A binder for the putative Fis-like DNA-binding protein of Gammaproteobacteria faced a mixed chemical problem: it had to cover nonpolar side chains on the target's helices while accommodating the charged and hydrogen-bonding groups around them. All structures and changes in binding described here were computed, and none was measured.

The target sequence was: MDVPSFEQEQSGEPASSGNLASGCVLAESVRNALDQYFETLDGQSSHDLYALVMNEVERPLLACVLERCNGNQSRAAALLGLNRATLRKKLRAHGLISENGHGNGNGAQR

The starting design, a 90-residue minibinder, was: SKKELEEIKKEMRRLTKEILEKLLNPAKRGTKEEYLKIAEELIKLAKKGGFKLLEEIYKKAKEVIKKGDFFGLYAHALKAYNIEEKKFNQ

The two are predicted to dock like this:
Amino acid sequence: MDVPSFEQEQSGEPASSGNLASGCVLAESVRNALDQYFETLDGQSSHDLYALVMNEVERPLLACVLERCNGNQSRAAALLGLNRATLRKKLRAHGLISENGHGNGNGAQR
Amino acid sequence: SKKELEEIKKEMRRLTKEILEKLLNPAKRGTKEEYLKIAEELIKLAKKGGFKLLEEIYKKAKEVIKKGDFFGLYAHALKAYNIEEKKFNQ
Repeated sequence: MDVPSFEQEQSGEPASSGNLASGCVLAESVRNALDQYFETLDGQSSHDLYALVMNEVERPLLACVLERCNGNQSRAAALLGLNRATLRKKLRAHGLISENGHGNGNGAQR
Repeated sequence: SKKELEEIKKEMRRLTKEILEKLLNPAKRGTKEEYLKIAEELIKLAKKGGFKLLEEIYKKAKEVIKKGDFFGLYAHALKAYNIEEKKFNQ
């Protein structure tokens, strides 16, 4: 550890260069998915990868948090650290709520 | 026939683009079943047109769709798209 920045108290060998070898379960899952993605491409060019990855991660993130909040968008926004308008736009973009109302307004007949 | 081959190429190009666009746009994301149907049609078209490499790629795409691996599906579809652009866009 030649550069004294972001030192850890543990005597382990976490890289000071911010590599993804930290052992975080989330980071490892992303690495594994990308490893397989690039293996499949076999050297072909990749475009729009950031949007692809973020969309696939964002959808379950939003769905799980909204479910935990019992559909309460204000609570979900607070939990996520997003303003309400931003959360609502993302939910619509992922089809988690309807474009013309909240997630169940038109189909909710008794 | 030559007319049939041109129709095959046109339809393959359209369907490959559809997969890529659906995967990249959350609002238009398809279901596993929809992607399977598209992949099966692409395999059929590739066979009819004699595009053996594309047939192989779409067969692998079908396998990853069954596993729910949409990163893998995008990679396969993108590879096929690049090959189609070269071969169909003389």

In the starting model, the binder's fourth helix laid Phe71, Tyr74, Ala75, His76 and Leu78 across a target surface that included Tyr37, Thr40, Leu41 and Leu52. Leu24 in the binder's first helix, with Pro26 and Arg29 in the following loop, completed the interface. Each mutant was made from, and compared with, the best design up to that point, called the template.

P26S+A27S seemed to enhance predicted affinity. Binder Pro26 had rested against target Asn55 and Ala93; serine kept the Asn55 contact and hydrogen-bonded to target Arg59 and His94. At position 27, a glancing contact with target Ala93 became a hydrogen bond between backbones. Although binder Phe71 lost touch with target Glu56, the loop probably suited this polar edge better. Both mutations entered the template.

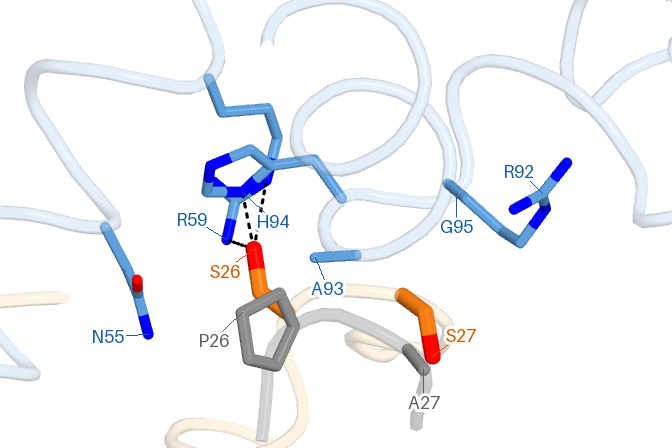
P26S+A27S is shown near target Asn55, Arg59, Ala93 and His94, with old side chains gray, new ones orange and target residues blue. Only one of the repeated predictions is pictured each time, with dashes for its possible hydrogen bonds; the text follows the consensus of the predictions, so the two can differ.

With L24G+R29K installed, the design was predicted to be an inferior binder. Lysine preserved the salt bridge from Arg29 to target Glu56, whereas glycine gave up the packing of Leu24 against target Asp48 and Leu52. The missing leucine side chain was therefore the likelier cause.

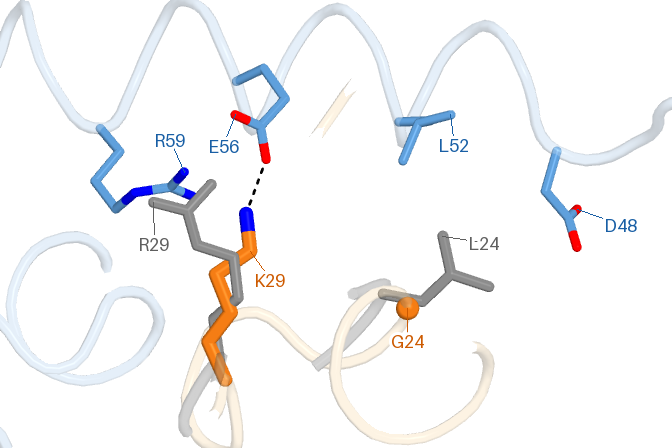
L24G+R29K is shown with target Asp48, Leu52, Glu56 and Arg59.

Upon S27N+F71Y, the complex was predicted to form far less readily, and no reliable binding arrangement emerged. In the template, binder Ser27 bonded to the target through its backbone, while Phe71 sat among target Ala33, Leu34, Tyr37, Leu49, Leu52 and Val53. Burying a hydroxyl in that nonpolar pocket could have been costly, although the loop mutation may have contributed.

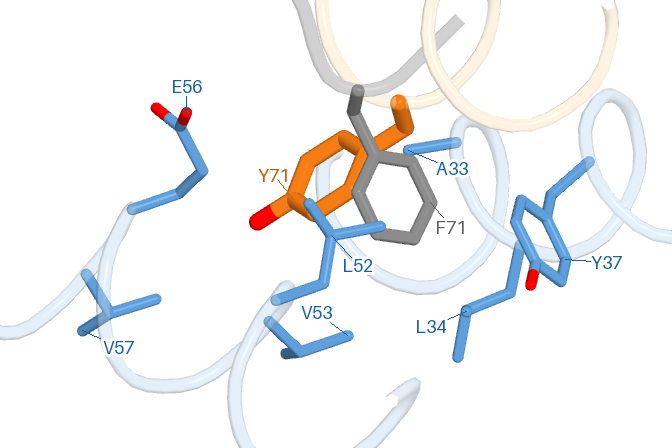
F71Y is shown among target Ala33, Leu34, Tyr37, Leu52 and Val53.

The D69N+L78I mutant was expected to bind more weakly than the template. Asn69, in a binder loop, gained a hydrogen bond to target Gln36, and Ile78 kept target Leu41 while exchanging Ser46 for His47. Binder Asn82 also gained a hydrogen bond to target Gln44, but Phe71 lost target Leu34 and Tyr37. The new polar contacts apparently did not repay the disturbed packing.

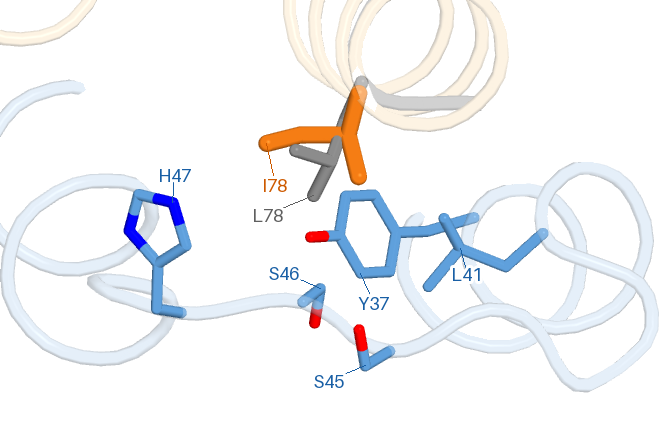
L78I is shown beside target Leu41, Ser46 and His47.

For A75V+N82D, the computed result was a large loss of binding relative to the template, with no dependable model of the complex. Binder Ala75 had fitted against target Tyr37 and Thr40, where valine may have lacked room. Binder Asn82 had hydrogen-bonded to the backbone of target Ser45, and aspartate, lacking the amide's donor group, might not have done so.

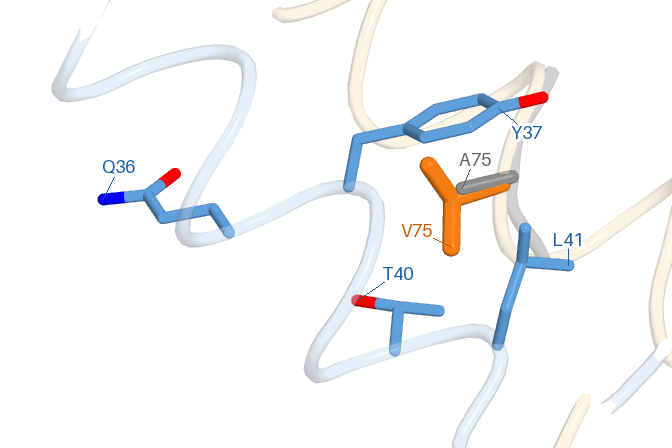
A75V is overlaid on the template's pose near target Tyr37, Thr40 and Leu41.

With K79Q+N82T, predicted binding went down. In the fourth helix, Lys79 and Asn82 had hydrogen-bonded to the target backbone at Thr40 and Ser45, respectively. Both bonds disappeared, leaving Gln79 against target Gln44 and Thr82 only grazing it. Contacts elsewhere shifted in both directions, with binder Phe71 again losing target Leu34 and Tyr37, so the cost may have extended beyond the hydrogen bonds.

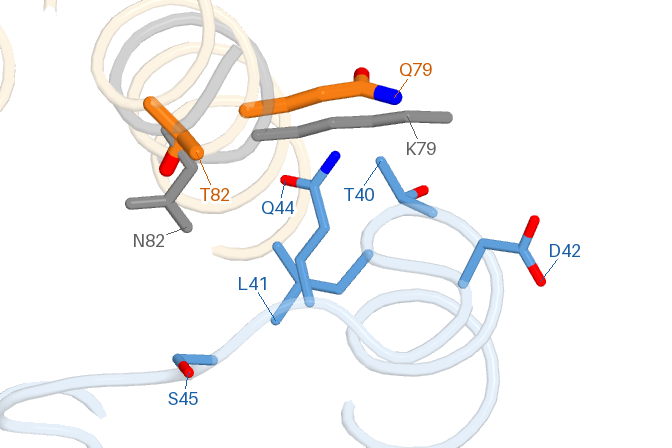
K79Q+N82T is shown with target Thr40, Gln44 and Ser45.

R29K+N82Q+K86Q seemed to diminish modelled affinity. Gln82 retained the contacts of asparagine, and Gln86, further along the helix, lost only a marginal contact with target Gln44. This time Lys29 failed to hold the salt bridge to target Glu56. That was a plausible cause, though lysine had maintained the bridge in another background.

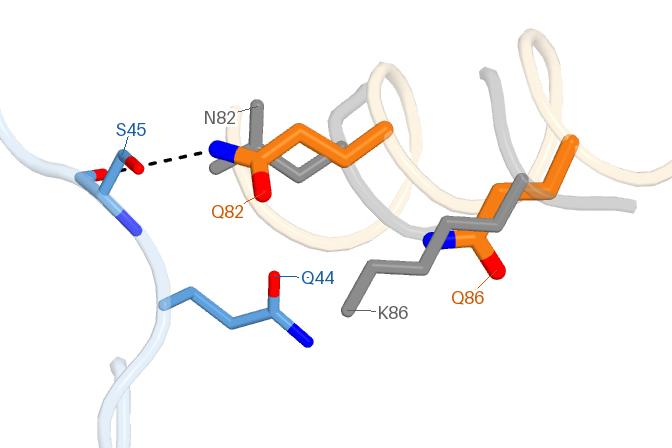
N82Q+K86Q is shown beside target Gln44 and Ser45.

With Y74K+N82Q installed, the design proved a far inferior binder in the prediction and could not be placed on the target with confidence. Binder Tyr74 had lain against target Tyr37 and Leu52. Since Gln82 had previously preserved the local contacts, suspicion fell on the exchange of an aromatic ring for a charge on this hydrophobic surface.

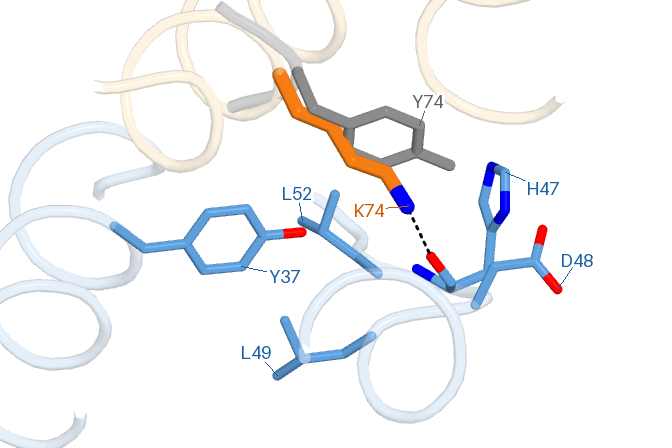
Y74K is shown near target Tyr37, His47 and Leu52.

Upon N82Q+K86I, the modelled complex formed less readily. Gln82 still hydrogen-bonded to the backbone of target Ser45 but no longer leaned on Gln44, and Ile86 lost the faint contact that lysine had made with that same residue. These small differences did not clearly explain the result.

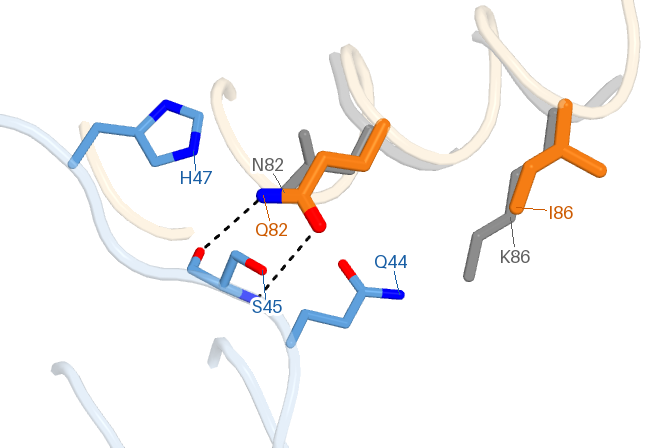
N82Q+K86I is shown with target Gln44, Ser45 and His47.

The L23V+F71Y+A75E mutant was expected to bind far more weakly than the template, and its position on the target was unresolved. Leu23, in the first helix, had only brushed target Leu52. More probably, the trouble lay in the hydroxyl added to Phe71 or the carboxylate introduced where Ala75 met target Tyr37 and Thr40, as both groups are costly to remove from water.

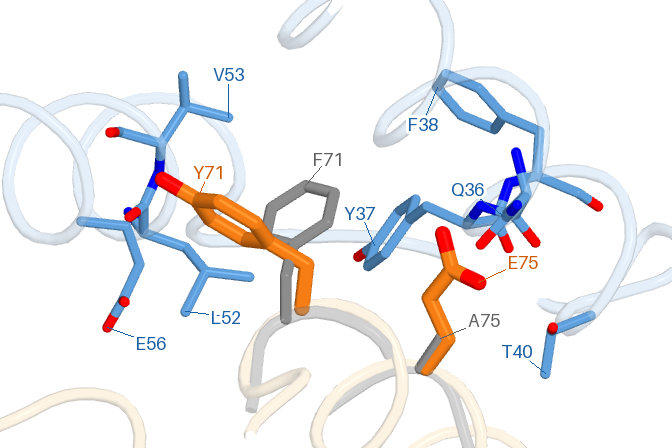
F71Y+A75E is overlaid on the template's pose near target Tyr37, Thr40, Leu52 and Val53.

Evaluation of S27L+L78T gave a large loss in predicted binding, without a trustworthy structure. Leucine might have disturbed the loop where Ser27 bonded to target Ala93. Threonine, being short, polar and β-branched, was probably a poor substitute for Leu78 against target Leu41 and Ser46. The two effects could not be separated.

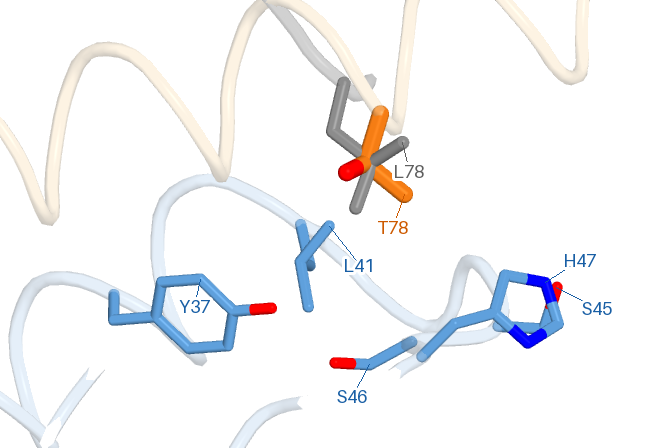
L78T is shown near target Tyr37, Leu41 and Ser46.

With G72I+H76Y, predicted binding went up. Gly72, in the fourth helix, had made no lasting contact, whereas isoleucine reached target Gln36 and Tyr37. Tyr76 rested on target Thr40 as histidine had. Extra buried surface, and perhaps a steadier helix without glycine, offered an explanation, although neither mutation was tested alone. This mutant became the template.

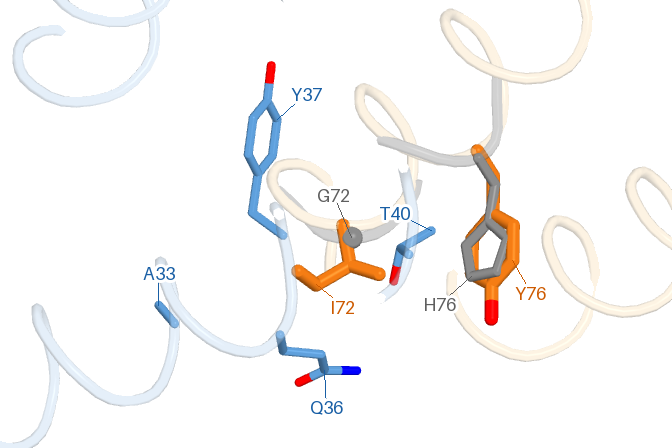
G72I+H76Y is shown with target Ala33, Gln36, Tyr37 and Thr40.

L24T+A75Y seemed to diminish computed affinity greatly, and no convincing complex was obtained. Threonine offered less nonpolar surface than Leu24 had presented to target Asp48 and Leu52. Tyrosine was probably much too large for the space that Ala75 occupied against target Tyr37 and Thr40.

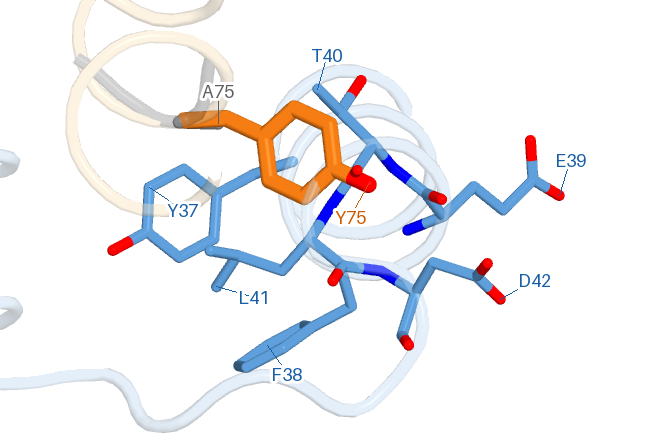
A75Y is overlaid on the template's pose beside target Tyr37, Thr40 and Leu41.

With F71W+Y74W+A75V installed, the design was predicted to be a far poorer binder, with no well-defined placement. Phe71 had filled the hydrophobic pocket, Tyr74 had touched target Leu52, and Ala75 had met target Tyr37 and Thr40. Enlarging all three presumably overcrowded this face, suggesting that hydrophobicity could not replace fit.

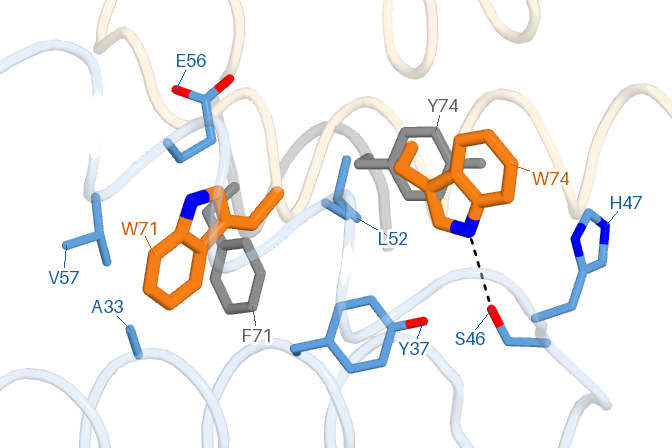
F71W+Y74W is shown among target Ala33, Tyr37, His47 and Leu52.

Upon R13L+L23V+L78M, the complex was predicted to form more readily. In the first helix, position 13 made no sustained target contact before or after, and Val23 brushed target Leu52 as leucine had. Met78 kept target Ser46 and His47 but released Leu41, while binder Lys79 traded its own Leu41 contact for a salt bridge to target Asp42. Flexible methionine may have permitted that pairing, though effects within the binder were also possible. All three mutations were carried forward.

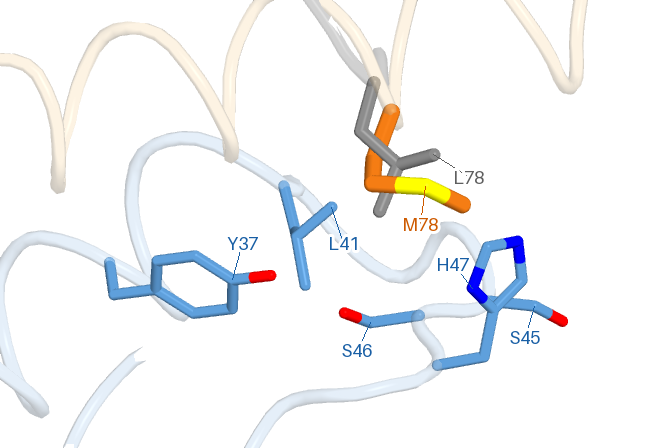
L78M is shown beside target Leu41, Ser46 and His47.

The L24F+Y76R mutant was expected to bind far more weakly than the template, and gave no credible bound structure. A rigid phenyl ring may not have fitted where Leu24 met target Asp48 and Leu52. Arginine, meanwhile, put a flexible, charged chain where Tyr76 had covered target Thr40. Either could have been responsible.

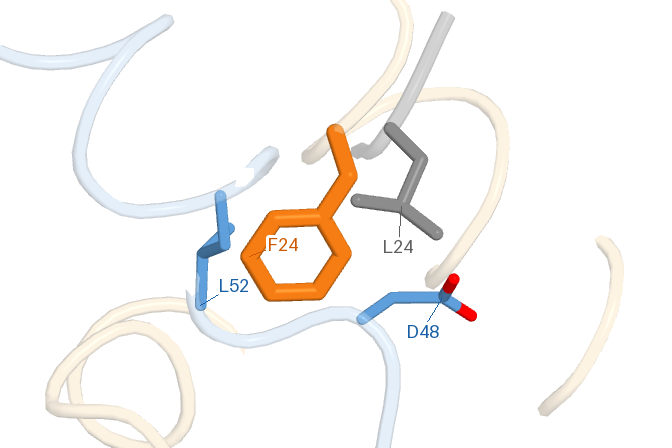
L24F is overlaid on the template's pose next to target Asp48 and Leu52.

The best design overall carried R13L+L23V+P26S+A27S+G72I+H76Y+L78M. It was predicted to bind far better than the starting design, through a confidently modelled interface.

Its sequence was: SKKELEEIKKEMLRLTKEILEKVLNSSKRGTKEEYLKIAEELIKLAKKGGFKLLEEIYKKAKEVIKKGDFFILYAYAMKAYNIEEKKFNQ

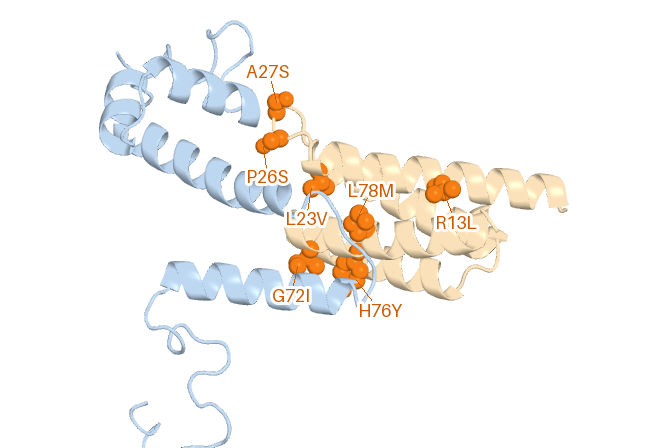
The final complex is shown with the target pale blue, the binder pale orange and side chains that differ from the start as orange spheres.

Because mutations always came in groups, the preferences of single positions remained inferences. The predictions favored a closely fitted core on the binder's fourth helix: phenylalanine at 71 in the nonpolar pocket, tyrosine at 74 against target Tyr37 and Leu52, and a small alanine at 75. Isoleucine at 72, an aromatic ring at 76 and unbranched methionine at 78 extended this face, with Leu24 supporting it from the first helix.

At the rim, the predictions favored specific polar partners: binder Ser26 for target Arg59 and His94, the Ser27 backbone for target Ala93, Arg29 and Lys79 for target Glu56 and Asp42, and Asn82 for the backbone of target Ser45. They disfavored added bulk or polarity at binder positions 71, 74 and 75, replacement of Leu24, β-branching at 78, and the sacrifice of existing hydrogen bonds or salt bridges around the core.